The target is a SPOR domain-containing protein from Xanthomonadaceae.

Target sequence: MGILLQVASFASRENANRALSQLASAGIVGASVSDIVSGGRTLWRLRVAAEDHGRATELASRIAGLGFGRPQIVKD

Starting nanobody, numbered sequentially along the chain: QVQLVESGGGLVQAGGSLRLSCAVSGRTSSVYTLGWFRQAPGKEREFVAGIQRLLGDAYVADSAKGRFTISRDNAKNSVYLQMDSLKPEDTALYYCAAIRSPNLDSIDDPSSIAYWGQGTQVTVSS

In silico complex, binder last:
């Protein structure tokens, strides 16, 4: 029942994990890295779950403050 | 708003090297991913390489793997394409491209591009 924000996507799992660690160091929990195949390539999506829209708005602002830009809400 | 200016194109013999530069100006903080496309006469514009500015994560098209390297210098708001082992087939007008998100998979779709440069010509002679 939560809101999912996409922070970024990467060609390297190592860089996706580094970005995940940056979020964790800033106290942002609920982040995950998952793969997707696009155009025959595996890419890595960094996403953060929020409990509701208020939390999502707060998280989006914090994520933007870390230099990722404002994440979009995604629907699976 | 955001302007992209390419430089470094020119005429080079097959097997040679060139380094293209793309300078980003204007609201540079709104640009998170940059890349290169190319268009040969009579062909569609095709993706060459992309790079995410935050971590330098990069993605290179199959036709360029092992020969082209994309890099960035955030302090200079610039992105570079090092082209080695050039072939006549690499002859094209090379465009810098940018999007406003750090979603690297969006850079290879021309319809997702927010900003285009004017292009710099690369000509590789036999």
């Amino acid at each position: 029942m939560g809101i999912l924000l996409q922070v970024a996507s990467f060609a390297s799992r190592e860089n996706a994990n580094r970005a995940l660690s940056q979020l964790a160091s800033a106290g942002i929990v609920g982040a995950s890295v998952s793969d997707i195949v696009s155009g025959g390539r595996t890419l890595w999506r960094l996403r953060v779950a929020a409990e509701d829209h208020g939390r999502a708005t707060e998280l989006a602002s914090r994520i933007a403050g870390l230099g990722f830009g404002r994440p979009q809400i995604v629907k699976d | 708003q955001v302007q992209l200016v390419e430089s470094g194109g020119g005429l080079v013999q097959a097997g040679g090297s060139l380094r293209l530069s793309c300078a980003v100006s204007g609201r540079t903080s709104s640009v998170y991913t940059l890349g290169w496309f190319r268009q040969a006469p009579g062909k569609e514009r095709e993706f060459v390489a992309g790079i995410q500015r935050l971590l330098g994560d990069a993605y290179v098209a199959d036709s360029a793997k092992g020969r082209f390297t994309i890099s960035r210098d955030n302090a200079k708001n610039s992105v570079y394409l090092q082209m080695d082992s050039l072939k006549p087939e690499d002859t094209a007008l090379y465009y810098c491209a940018a999007i406003r998100s750090p979603n690297l998979d969006s850079i290879d779709d021309p319809s997702s591009i927010a900003y285009w440069g004017q292009g710099t010509q690369v000509t590789v002679s036999s």

All structures and binding effects described here are predicted by computation rather than measured.

The first step is P102A, and the variant is predicted to bind about as strongly as its parent, the starting design. Like proline, alanine at this CDR3 position rests against target A8 and forms a main-chain hydrogen bond with target S9. Neither contact seems to need the ring. With nothing gained overall, P102 stays.

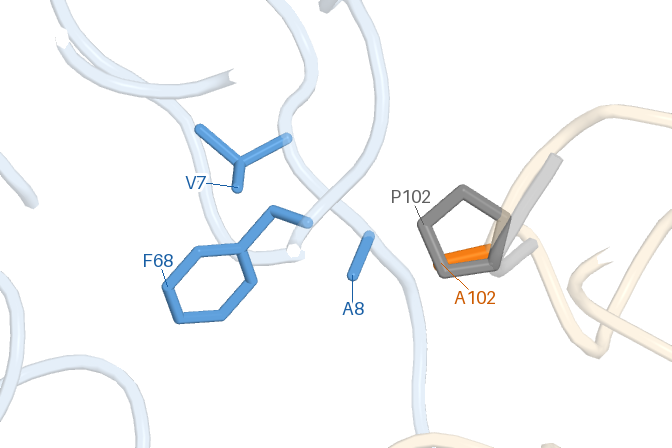
P102A beside target V7, A8 and F68, with the old side chain in gray, the new one in orange and target residues in blue. The close-ups each come from a single predicted structure, whose polar contacts are dashed; some don't hold up in repeat predictions, and the text doesn't count them.

L55F, in CDR2, appears beneficial to predicted binding. Leucine lies against target F10 and N15, whereas phenylalanine keeps both and extends along the target helix to R18, A19 and Q22. The broad, flat ring probably covers helix surface that leucine cannot reach. This variant becomes the parent.

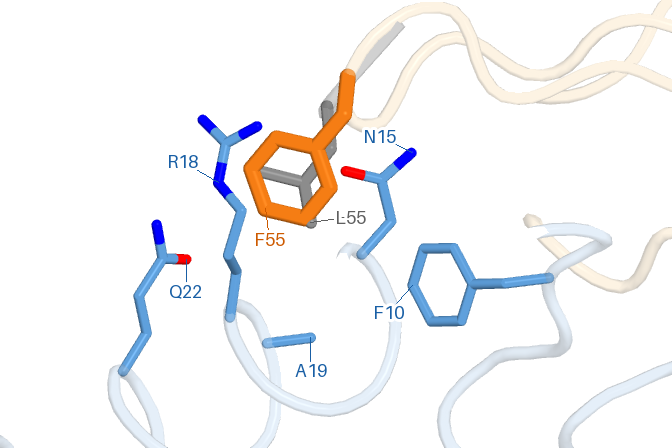
L55F with target F10, N15, R18, A19 and Q22.

In the D57E variant, the modelled bond with the target is weaker than in the parent. The CDR2 aspartate sits against target F10 and A11 and hydrogen-bonds to N15 and to the backbone of the A11–S12 loop. Glutamate preserves all of this and adds a bond to target S12, so the contacts do not explain the loss. A longer, more flexible side chain may cost more to hold in place. D57 is retained.

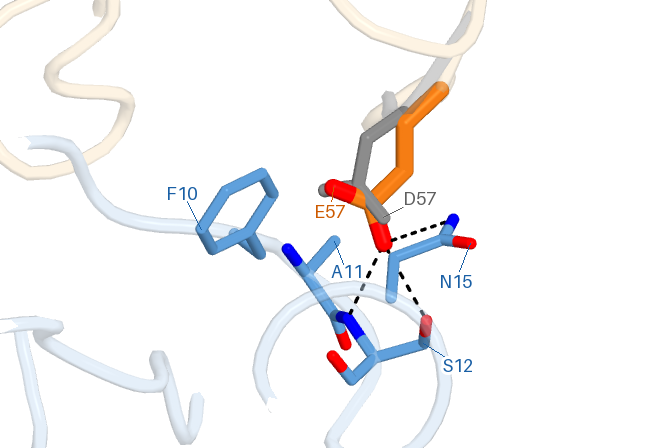
D57E with target F10, A11, S12 and N15.

It seems from the predictions that the D57M variant binds far less strongly than the parent. No reliable placement of the nanobody emerges. Methionine lacks the carboxylate that engages the target's A11–S12 backbone and N15, which suggests that these hydrogen bonds help to anchor the complex.

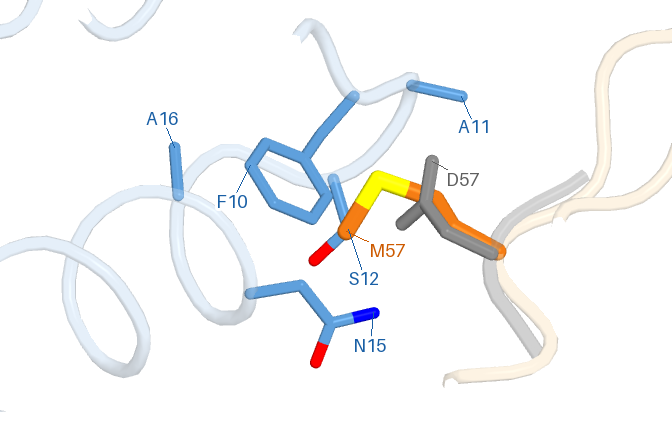
D57M superimposed on the parent's pose, near target F10, A11, S12, N15 and A16.

F55Y appears inconsequential for computed binding. The ring still covers target F10, N15, R18 and A19, while a hydrogen bond replaces the packing against Q22. Elsewhere, the salt bridge from binder framework residue D62 to target R41 is lost. The helix seems to accept either aromatic ring, and the parent keeps F55.

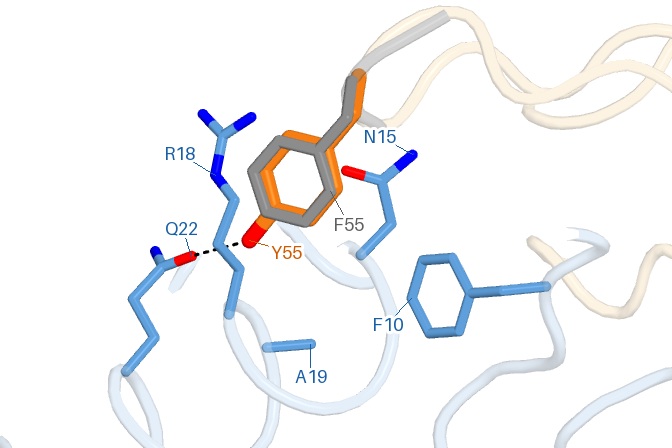
F55Y with target F10, N15, R18, A19 and Q22.

In the D108Y variant, the predicted association is about as strong as in the parent. This CDR3 aspartate only grazes target S38. Tyrosine settles against that serine, but binder L104 loses its contact with target F10. The changes may offset each other, and the mutation is not kept.

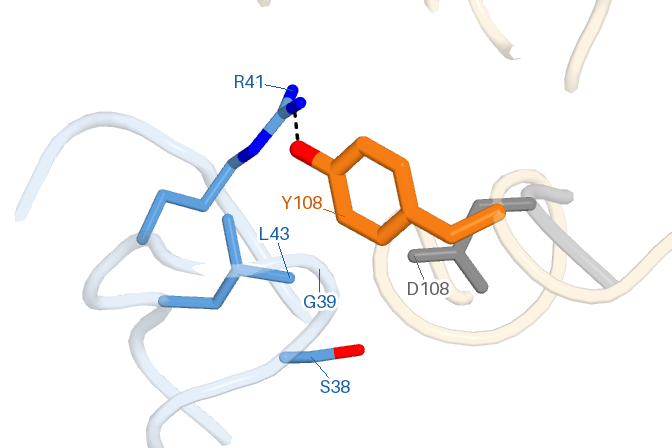
D108Y with target S38, G39, R41 and L43.

The Q52Y variant is expected to bind less strongly than the parent. Glutamine, in CDR2, lies against target F10 and hydrogen-bonds to the strand backbone at S9. Tyrosine touches target A8 and F10 but bonds to the backbone of F68 instead. Other contacts lapse, including those of binder L54 with target F10 and of binder Y32 with the target G69 backbone. The bulky ring plausibly gives up a well-placed bond and unsettles its neighbours, so Q52 stays.

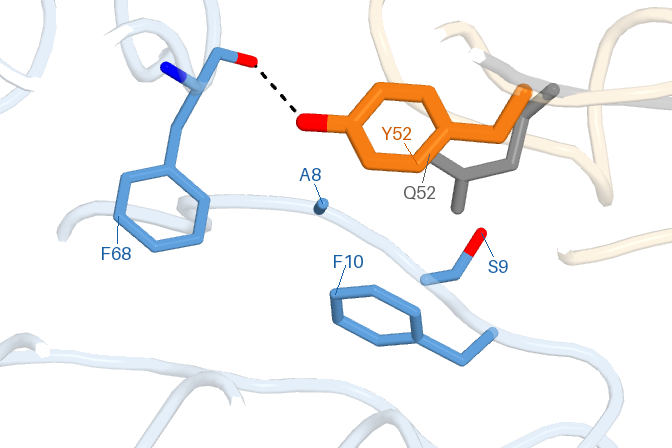
Q52Y with target A8, S9, F10 and F68.

Y32N, in CDR1, appears to make little difference to predicted binding. Tyrosine leans on target F68 and G69 and hydrogen-bonds to the loop backbone at G67 and G69, whereas asparagine merely brushes G69. The contacts do not show why so much can be surrendered at no evident cost. The parent keeps Y32.

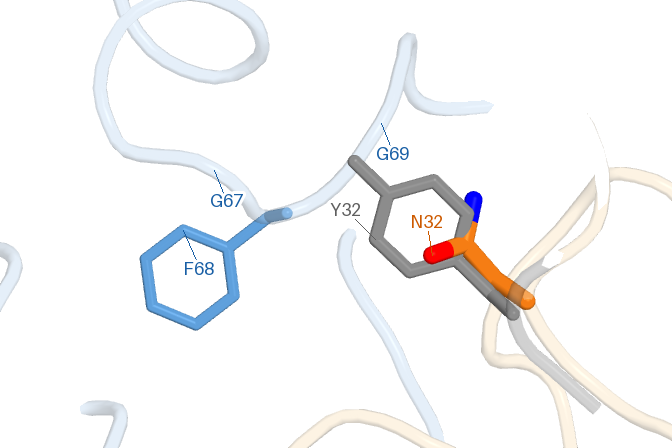
Y32N with target G67, F68 and G69.

With D105S, the computed hold on the target is about as strong as in the parent. The CDR3 aspartate hydrogen-bonds to target Q6 and S9, and its backbone also bonds to S9. Serine loses the link to Q6 but maintains those to S9. A small hydroxyl side chain thus seems an adequate substitute, though it brings no advantage and is not adopted.

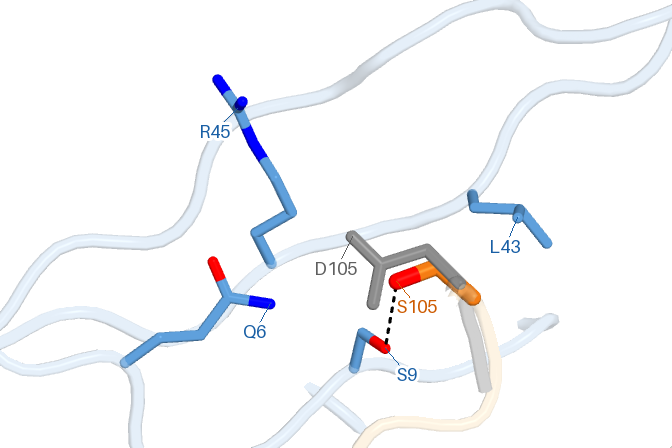
D105S with target Q6, S9, L43 and R45.

The D57L variant seems, as modelled, to bind far less strongly than the parent, and it finds no dependable pose. Leucine branches at the same point as aspartate, but its side chain cannot accept hydrogen bonds from the target loop or N15. Similar shape is apparently not enough.

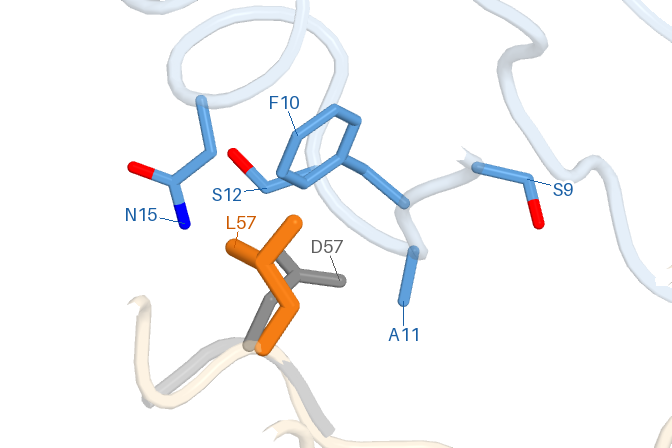
D57L superimposed on the parent's pose, near target S9, F10, A11, S12 and N15.

D57Y appears highly detrimental to predicted binding. The complex is too uncertain for new contacts to be assigned. Although tyrosine can form hydrogen bonds, its hydroxyl lies at the far end of a rigid ring, probably well beyond the spot where aspartate meets the target backbone.

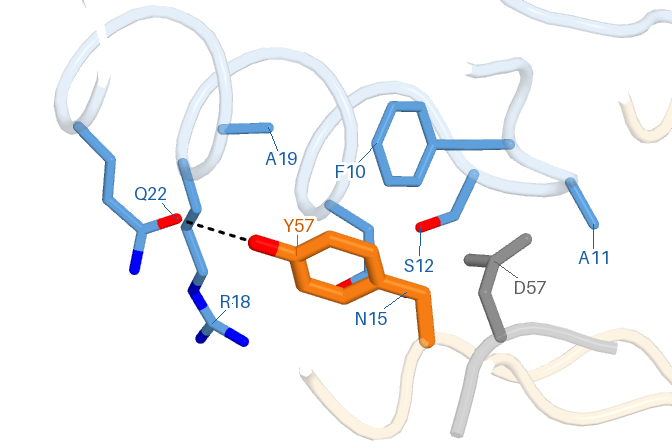
D57Y with target F10, A11, S12, N15, R18, A19 and Q22.

In the D57I variant, the computed bond with the target is far weaker than in the parent, again without a trustworthy pose. Isoleucine would put a branched hydrocarbon against the polar backbone of target A11 and S12, presumably shielding it from water while offering no partner in return.

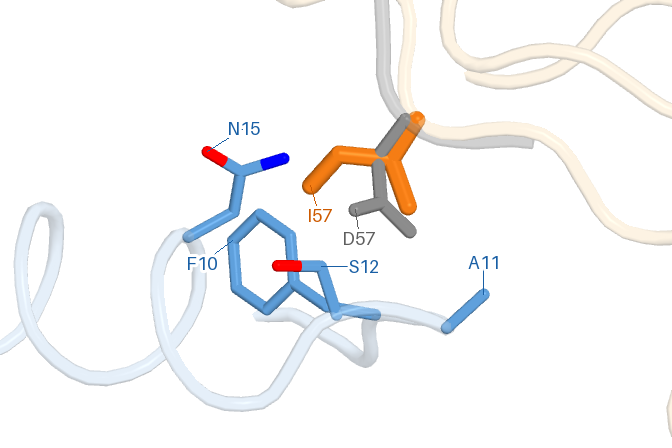
D57I superimposed on the parent's pose, near target F10, A11, S12 and N15.

The Y32I variant is predicted to bind less strongly than the parent. Tyrosine's packing and backbone hydrogen bonds give way to glancing contact with target G67, F68 and G69, and binder D62 loses its salt bridge to target R41. Because asparagine also gives up the loop contacts and is tolerated, their loss is an incomplete explanation. Isoleucine's branching next to the backbone may suit CDR1 poorly.

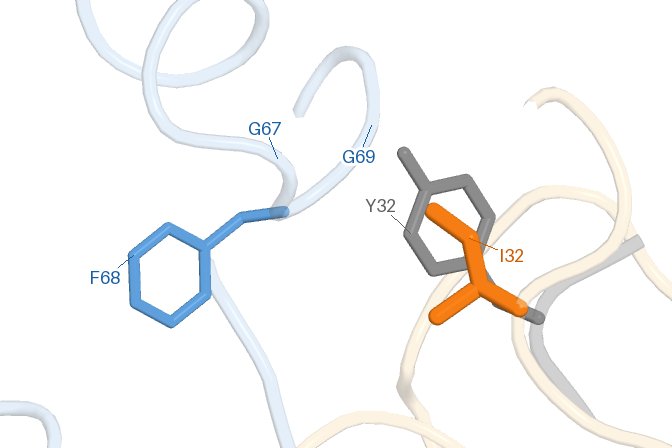
Y32I with target G67, F68 and G69.

D57R appears severely detrimental to modelled binding, and no convincing arrangement of the complex is found. Arginine replaces a short, negative hydrogen-bond acceptor with a long, positive donor, a likely mismatch for the backbone NH groups of the target loop. The parent still carries only L55F.

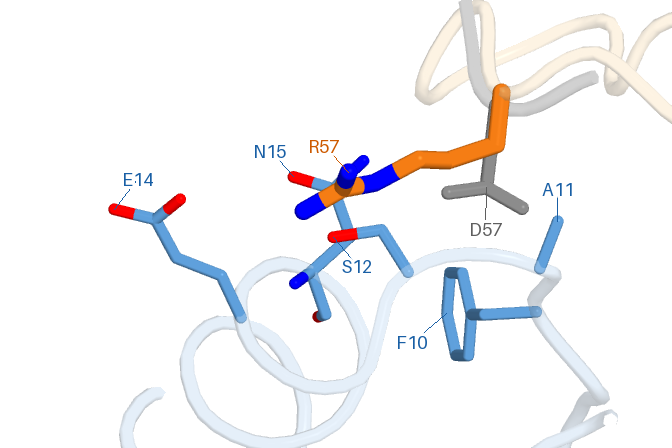
D57R superimposed on the parent's pose, near target F10, A11, S12, E14 and N15.

In the D108L variant, predicted binding is stronger than in the parent. Aspartate skims target S38, and leucine makes only light contact with S38 and L43. Elsewhere, binder Y59 in CDR2 comes to rest on target A11. An aliphatic side chain may be a better neighbour for target L43 than a charge or a bulky tyrosine, but such faint contacts hardly account for the gain. D108L joins L55F in the parent.

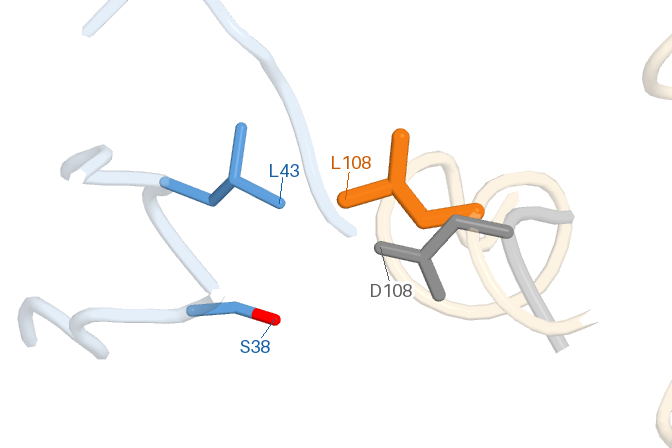
D108L with target S38 and L43.

It seems from the calculations that the Y32T variant binds far less strongly than this new parent. Tyrosine lies along target G67, F68 and G69 and bonds to the backbone of that loop, while threonine makes no lasting contact with the target. Threonine shares isoleucine's β-branching, which the tolerated asparagine lacks, so shape may matter more than polarity here. The size of the loss remains unexplained, and Y32 stays.

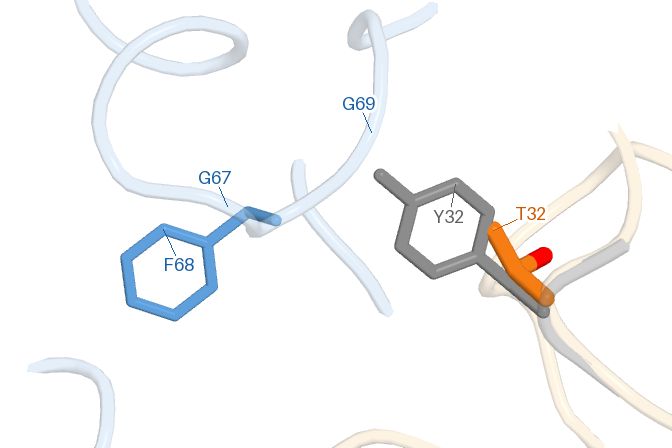
Y32T with target G67, F68 and G69.

L104K, in CDR3, appears very harmful to computed binding. Leucine nestles against target F10 and A11 while its main chain hydrogen-bonds to both the backbone and the side chain of S9. Lysine has only marginal contact with target Q6, S9 and L43, and binder Y32 also loses its hold on target F68 and G69. A charged side chain probably cannot occupy leucine's nonpolar site, and its displacement seems to shift the wider interface. L104 is retained.

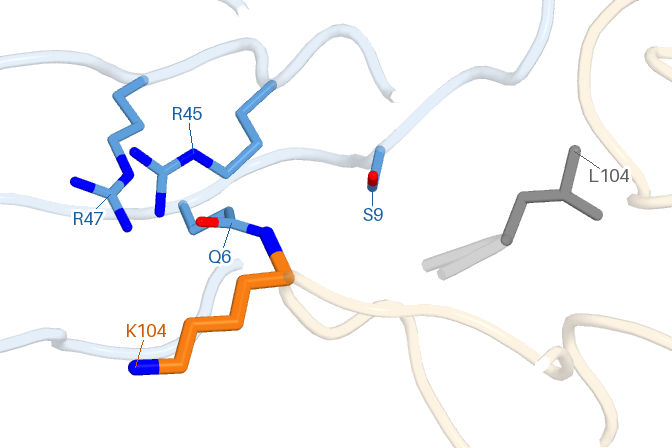
L104K with the parent superimposed on the variant's pose, near target Q6, S9, R45 and R47.

In the D105E variant, the predicted bond with the target is stronger than in the parent. Aspartate in this parent hydrogen-bonds only to target S9. Glutamate keeps those bonds, adds one to target Q6, lies against S9 and R45, and forms a salt bridge with R45. The extra methylene probably carries the carboxylate within reach of the arginine. This would also explain why exchanging aspartate for serine costs nothing, since the shorter acid has no salt bridge to lose. D105E is kept.

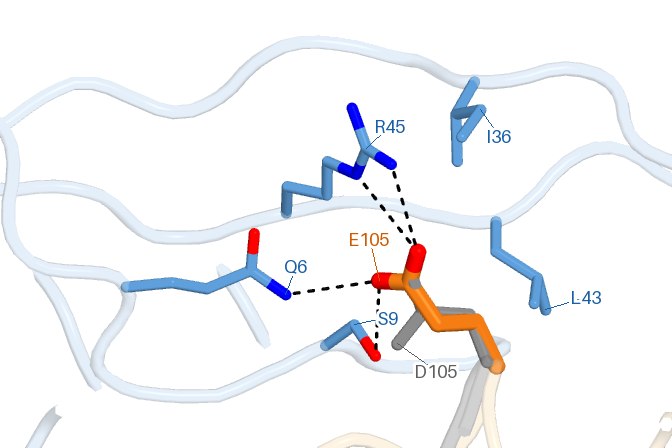
D105E with target Q6, S9, I36, L43 and R45.

The best design is L55F+D105E+D108L. It is predicted to bind far more strongly than the starting nanobody, although its interface is modelled with only moderate confidence.

Final sequence: QVQLVESGGGLVQAGGSLRLSCAVSGRTSSVYTLGWFRQAPGKEREFVAGIQRLFGDAYVADSAKGRFTISRDNAKNSVYLQMDSLKPEDTALYYCAAIRSPNLESILDPSSIAYWGQGTQVTVSS

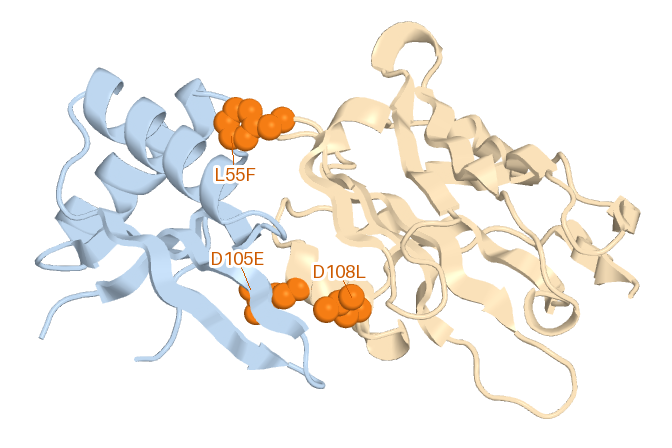
The final complex, with the target in pale blue, the binder in pale orange and the side chains changed by L55F+D105E+D108L as orange spheres.

For this target, the predictions favor a binder that grips the stretch from A8 to S12 with both CDR2 and CDR3. Binder position 57 calls for aspartate to meet the target's loop backbone and N15. Even glutamate is worse there, and the nonpolar, aromatic and positive replacements tried are far worse. At binder position 52, glutamine bonded to the target S9 backbone is preferred to tyrosine. In CDR3, leucine at 104 covers target F10 and A11, and lysine should be avoided, while position 102 bonds through its main chain and accepts proline or alanine.

Around this core, predicted binding benefits from an aromatic ring at binder position 55 against the target helix, from a glutamate at 105 long enough to reach target R45 and, for less clear reasons, from leucine at 108. Binder position 32, facing the target's G67–G69 loop, does well with tyrosine and tolerates asparagine, but the β-branched isoleucine and threonine are best avoided.